Client: The target is a glycerophosphodiester phosphodiesterase family protein from Gammaproteobacteria, possibly a single domain of it: FKGEPLPLLSQVAERCRRHGMMANIEIKPTTGQGPQTGKVVALAARDLWADMTAPLLSSFEIDALEAAQEAAPELPRGLLLDEWRDDWRELTARLGCVSIHLNHKRLDAARVASLKQAGLHILAYTVNKPQRAAELLRWGV

The starting binder is this nanobody: EVQLVESGGGLVQAGESLRLSCAASGSISDFVAMGWYRQPPGKQREGVAAIFDSDGTMYAESVKGRFAISKANAKNTVYLQMNSLRPEDTAVYYCKVFSVDNDYWGQGTQVTVSS

Where does it sit?

Consultant: Mainly on a helical stretch of the target from Gln36 to Asp51, and on the neighboring strand from Ala23 to Glu26. The structures and outcomes here are computed, so experiments might show something different. Numbering runs sequentially along each chain, with no antibody scheme.

The binder's CDR2 supplies Phe52 and Met58, which cover a hydrophobic patch around target Ile25 and Ala45, and Ser54, which hydrogen-bonds to the backbone of target Glu26. Binder Tyr37 and Lys96 make a hydrogen bond and a salt bridge, respectively, to target Asp47. Each mutant is compared with the template, the best design so far.

Client: What do Gly56Leu in CDR2 and Val100Ile in CDR3 do together?

Consultant: The modelled interaction gets much weaker. In the template, Gly56 grazes target Asn24 and Val100 rests against target Gln36. The mutant has no reliable placement, so its contacts are unknown. Leucine may crowd the strand, but either substitution could be responsible.

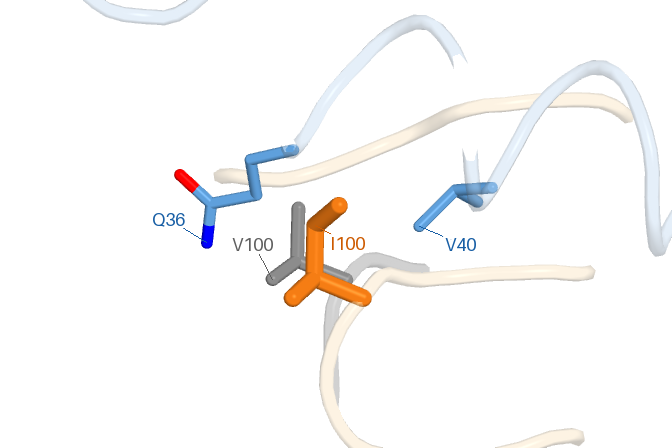
Val100Ile is overlaid on the template's pose near target Gln36 and Val40, with the old side chain gray, the new one orange and target residues blue. Here and below, any dashes link polar atoms that lie close in one sampled model; only those that persist from model to model count as bonds in the text.

Client: How about Val32Trp in CDR1 with Met58Phe?

Consultant: That pair is expected to hurt badly. Val32 normally sits against target Val40 and Val41, and Met58 against target Ile25, Ala45, Met52 and Pro55. No dependable pose emerges, perhaps because rigid rings fit poorly where a compact valine and a flexible methionine lie.

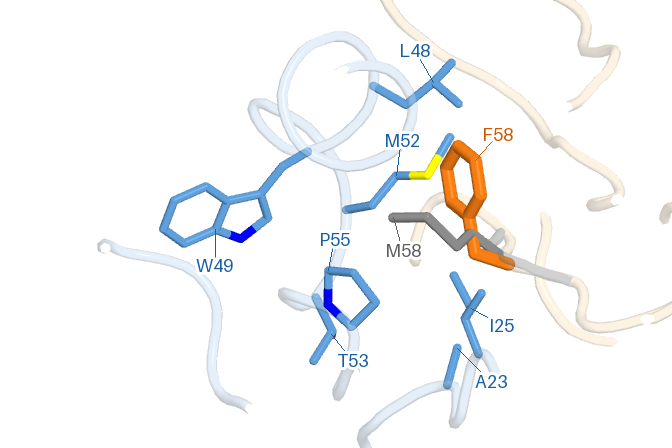
Met58Phe is overlaid on the template's pose among target Ile25, Leu48, Trp49, Met52 and Pro55.

Client: And Val100Leu alone?

Consultant: Predicted binding is improved. Valine meets only target Gln36, whereas leucine also reaches Thr37 and Val40. Its longer nonpolar side chain probably covers more of the helix face. This mutant becomes the template.

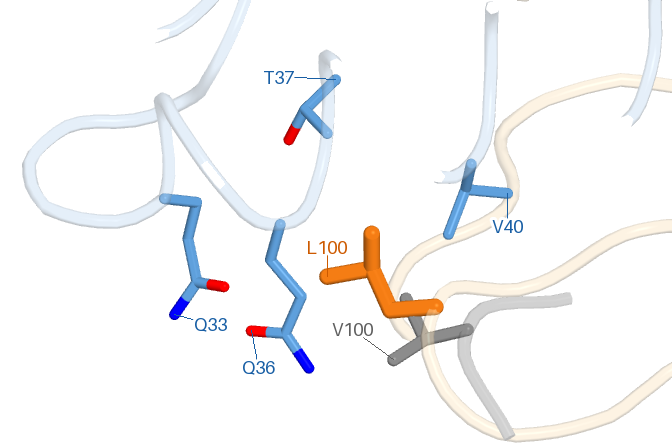
Val100Leu is shown with target Gln33, Gln36, Thr37 and Val40.

Client: What about Ser99Tyr, next door in CDR3?

Consultant: It is predicted to destabilize the complex severely. Ser99 only brushes target Val40, and the mutant's position is uncertain. So slight a contact doesn't explain the loss, though a bulky ring might disturb the loop.

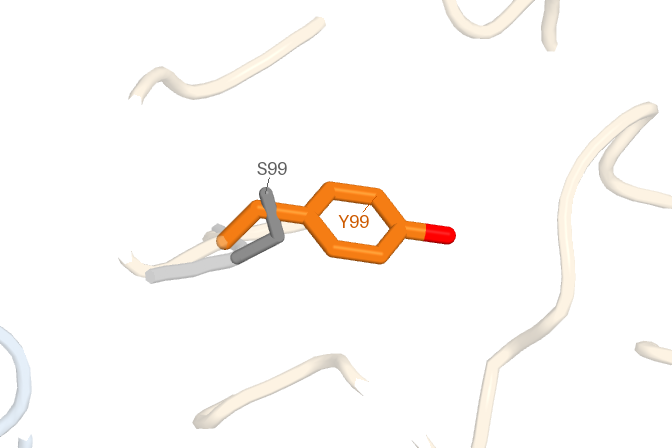
Ser99Tyr is shown with no target residue close enough to draw.

Client: Suppose CDR3 takes Phe98Asn and Leu100His.

Consultant: Predicted binding is sharply reduced. Phe98 lies on target Ala44 and Leu100 on target Gln36, Thr37 and Val40, while the mutant finds no convincing pose. Both replacements are more polar, which plausibly suits this largely nonpolar surface poorly.

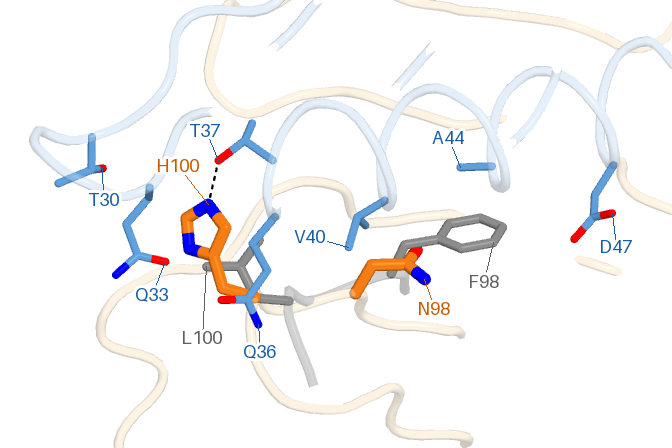
Phe98Asn and Leu100His are shown with target residues including Gln36, Thr37, Val40, Ala44 and Asp47.

Client: What happens with Phe52Trp and Thr57Leu in CDR2?

Consultant: Together they are predicted to be very harmful. Phe52 nestles among target Ile25, Val41, Ala44 and Ala45, and Thr57 skims target Ala23. The mutant cannot be placed reliably. The more enclosed position 52 is the likelier culprit, though this pair alone can't establish that.

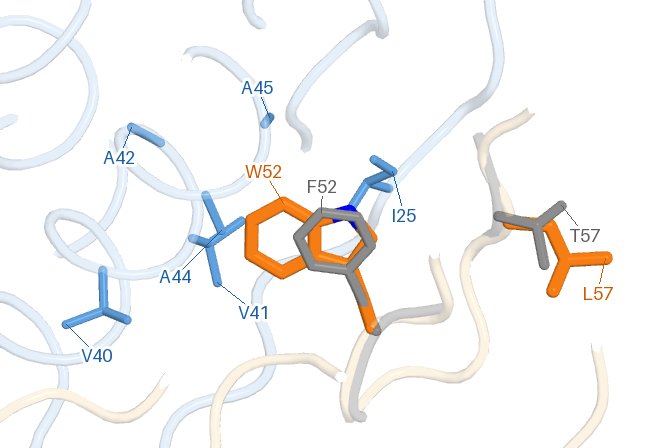
Phe52Trp and Thr57Leu are overlaid on the template's pose near target Ile25, Val41, Ala44 and Ala45.

Client: And Met58Phe with Leu100Gly?

Consultant: This is expected to hurt a great deal. Met58 currently touches target Ile25, Ala45, Trp49 and Pro55, and the mutant's arrangement is unresolved. Glycine removes the side chain covering target Gln36, Thr37 and Val40, so the blame need not fall on phenylalanine.

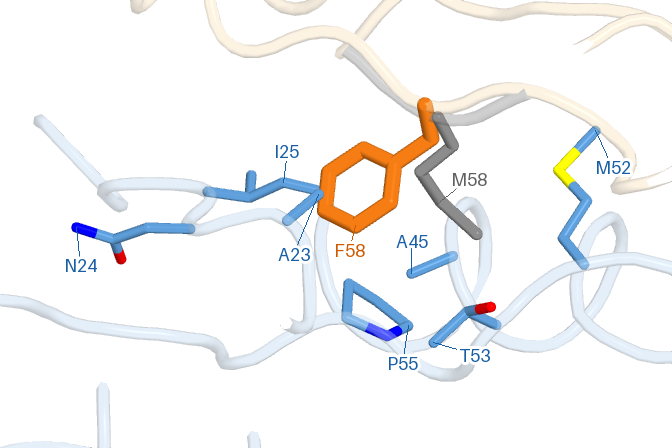
Met58Phe is overlaid on the template's pose near target Ile25, Ala45, Met52 and Pro55.

Client: How does Thr57Leu fare with Tyr59Arg, also in CDR2?

Consultant: The modelled interaction gets stronger, and both substitutions enter the template. Leu57 keeps threonine's glancing contact with target Ala23 and also brushes Ile25. Arg59 grazes target Trp49, where tyrosine has no lasting contact. Such light touches don't show which change matters. Since Leu57 is tolerated here, suspicion grows that tryptophan causes the loss in the earlier Phe52Trp pair.

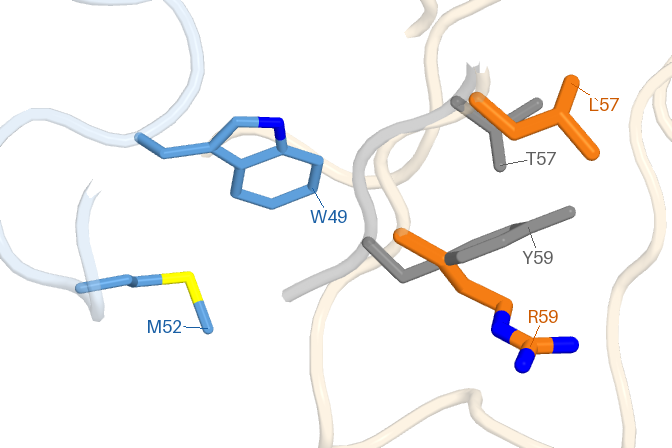
Thr57Leu and Tyr59Arg are shown with target Trp49 and Met52.

Client: What about Phe52Ala with Gly56Val?

Consultant: They are predicted to destabilize the complex greatly, leaving no trustworthy pose. Alanine gives up a ring that now spans target Ile25, Val41, Ala44, Ala45 and Leu48. Valine adds bulk where Gly56 skirts target Asn24 and Ile25. A cavity, crowding or both could be at work.

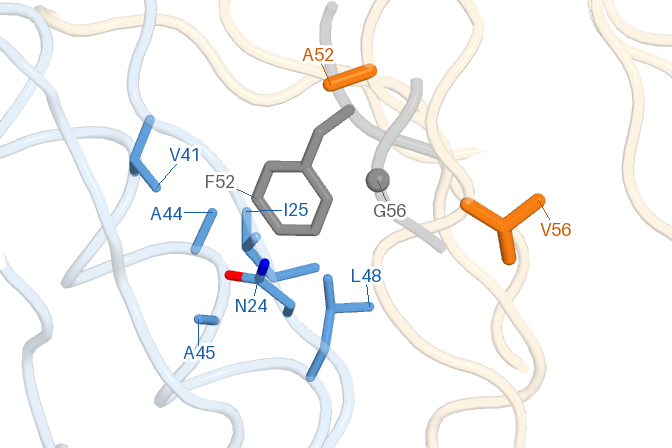
Phe52Ala and Gly56Val are overlaid on the template's pose near target Asn24, Ile25, Val41, Ala44, Ala45 and Leu48.

Client: And Ser54Tyr with Arg59Phe?

Consultant: Predicted binding is greatly reduced. Ser54 fits against target Glu26 and Lys28 while bonding to the Glu26 backbone, and Arg59 lightly meets target Trp49. The mutant's placement is unclear. Tyrosine's hydroxyl probably sits too far out to replace serine's, but Arg59Phe may also contribute.

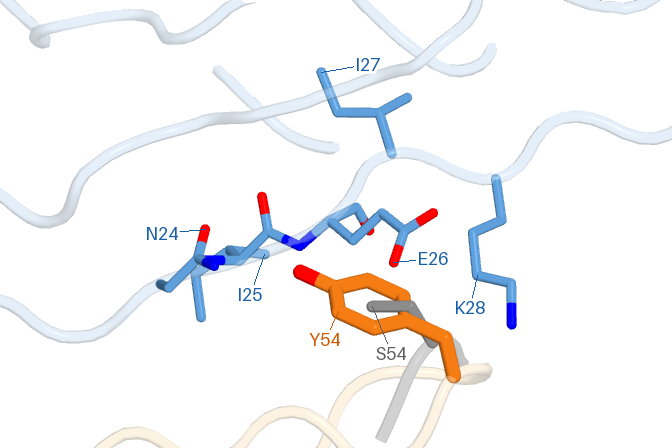
Ser54Tyr is overlaid on the template's pose beside target residues Asn24 through Lys28.

Client: What does Leu100Ala do by itself?

Consultant: The modelled interaction becomes far weaker. In this template Leu100 contacts target Gln33, Gln36, Thr37 and Val40, and its backbone hydrogen-bonds to Gln36. With alanine there is no credible pose. It retains the backbone groups, so the missing side-chain bulk is the likely cause.

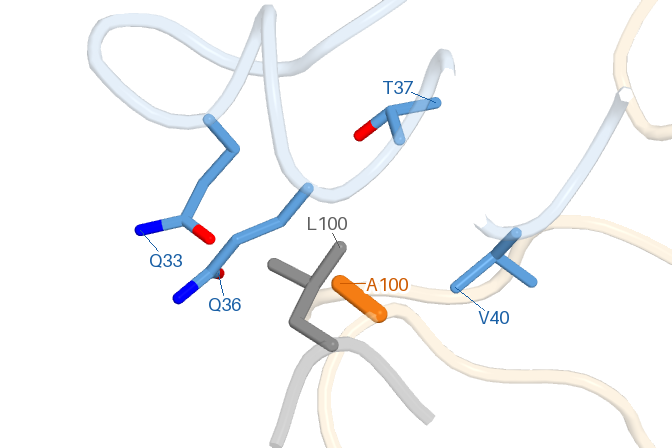
Leu100Ala is shown beside target Gln33, Gln36, Thr37 and Val40.

Client: And Phe52Met by itself?

Consultant: It is predicted to be highly harmful, and the binder has no settled position. Methionine is hydrophobic too, but apparently cannot stand in for a flat, rigid ring between target Ile25 and the helix bearing Val41, Ala44, Ala45 and Leu48.

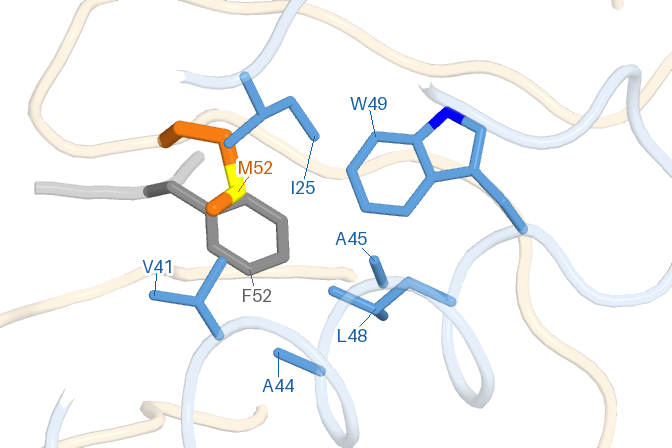
Phe52Met is shown among target Ile25, Val41, Ala44, Ala45, Leu48 and Trp49.

Client: What about Phe98Met?

Consultant: Expect it to hurt substantially. Phe98 now covers target Ala44 and Leu48, whereas methionine keeps only Ala44, and the binder shifts. The ring's breadth may be what holds this part of the helix in register.

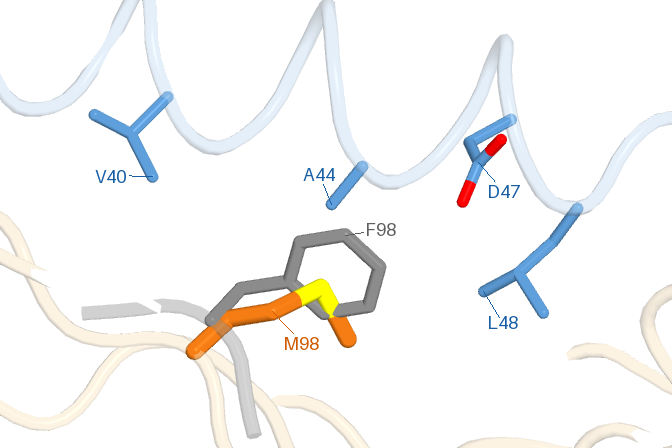
Phe98Met is shown with target Val40, Ala44, Asp47 and Leu48.

Client: How do Phe52Trp and Ser54Asp behave together?

Consultant: The modelled interaction weakens drastically, with no reliable pose to inspect. Tryptophan enlarges the ring in the hydrophobic patch around target Ile25. Aspartate replaces serine's hydrogen-bond donor with a negative charge near target Glu26. Either could be costly.

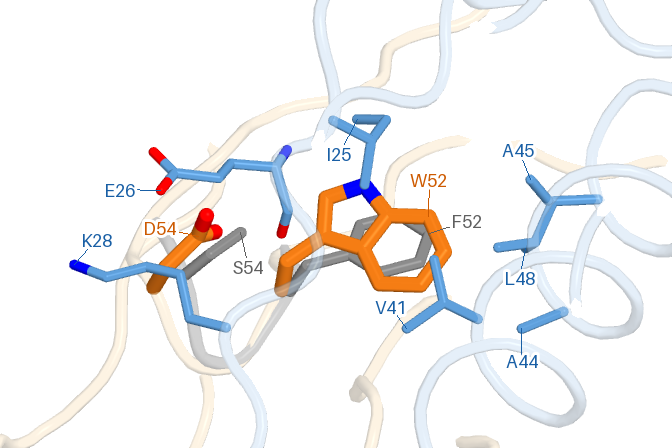
Phe52Trp and Ser54Asp are overlaid on the template's pose near target Ile25, Glu26, Lys28, Val41 and Leu48.

Client: And Phe52Trp with Met34Val in CDR1?

Consultant: Predicted binding is again much reduced. Trp52 touches the same target residues as phenylalanine, but binder Met58 loses target Ala45. Position 34 has no persistent target contact with either side chain. The larger ring may nudge Met58 aside, although Met34Val could act within the nanobody's fold.

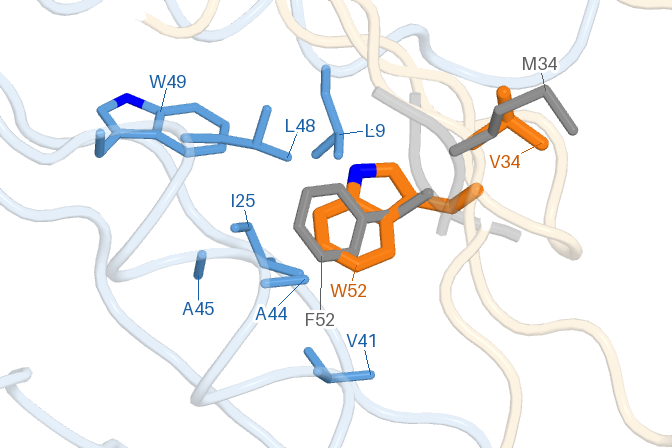
Phe52Trp and Met34Val are shown with target residues including Ile25, Val41, Ala44, Ala45 and Leu48.

Client: What about Phe31Val in CDR1 with Asn102Gly in CDR3?

Consultant: This pair is expected to help, and both join the template. Neither position holds a steady contact with the target before or after, so contacts don't explain the gain. An effect on loop shape is possible.

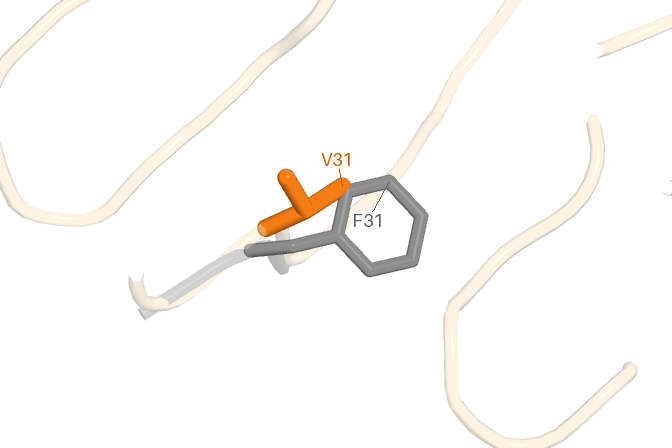
Phe31Val is shown with no target residue near enough to draw.

Client: And Ser29Thr in CDR1 with Gly56Ala?

Consultant: The modelled interaction gets weaker. Position 29 makes no lasting target contact either way. Ala56 presses on target Ile25, where glycine merely brushes Asn24 and Ile25. Meanwhile binder Phe52 loses target Leu48, and Ser54 loses its packing against target Glu26. Even a methyl group may displace CDR2, though Ser29Thr isn't ruled out.

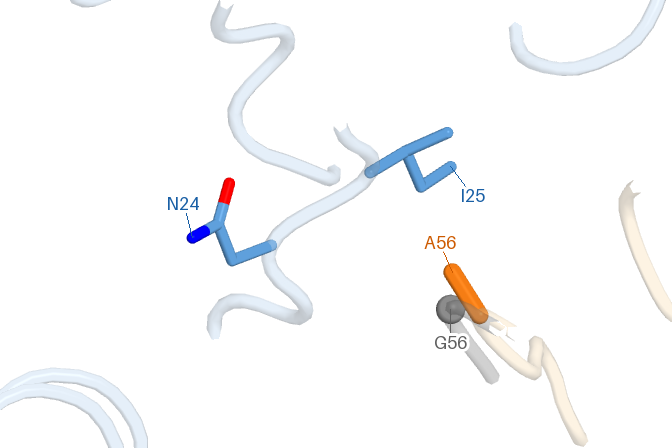
Gly56Ala is shown beside target Asn24 and Ile25.

Client: Which design comes out best overall?

Consultant: The one carrying Phe31Val, Thr57Leu, Tyr59Arg, Val100Leu and Asn102Gly: EVQLVESGGGLVQAGESLRLSCAASGSISDVVAMGWYRQPPGKQREGVAAIFDSDGLMRAESVKGRFAISKANAKNTVYLQMNSLRPEDTAVYYCKVFSLDGDYWGQGTQVTVSS

Its predicted binding is much improved over the start, with moderate confidence in the interface. The backbone of binder Arg59 now hydrogen-bonds to target Thr53, and that of binder Gly47 to target Asp51.

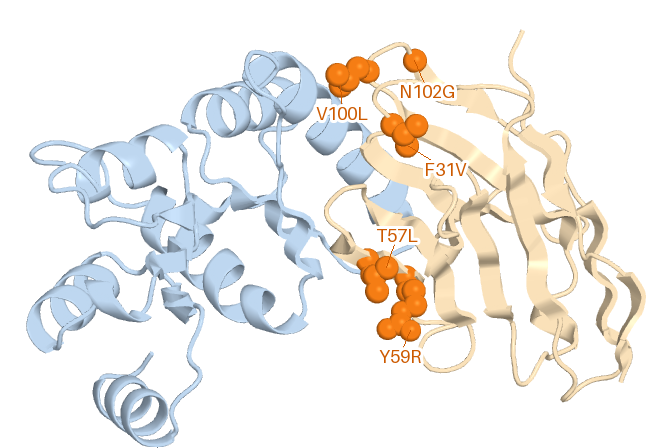
The whole final complex is shown with the target pale blue, the binder pale orange and side chains that differ from the start as orange spheres.

Client: So what does this target want from a binder?

Consultant: The predictions favor closely fitted hydrophobic cover for the helix and adjacent strand. The clearest evidence is for phenylalanine at binder positions 52 and 98, where methionine falls well short, and leucine at 100, which beats valine and alanine against target Gln36 and Val40. Val32 and Met58 complete that cover, although their replacements appear only in pairs.

At the edges, the predictions favor keeping a small hydrogen-bond donor at binder position 54 and glycine at 56. Binder Tyr37 and Lys96 pair with target Asp47 but are never varied, nor is binder Glu46, which sits near the like-charged target Asp51. Leu57 with Arg59, and Val31 with Gly102, are favored as pairs.

What the predictions disfavor is shrinking the hydrophobic anchors or placing tyrosine at binder position 99. With less certainty, they also argue against tryptophan at 52, polar residues at 98 and 100, and added bulk at 32, 54, 56 or 58.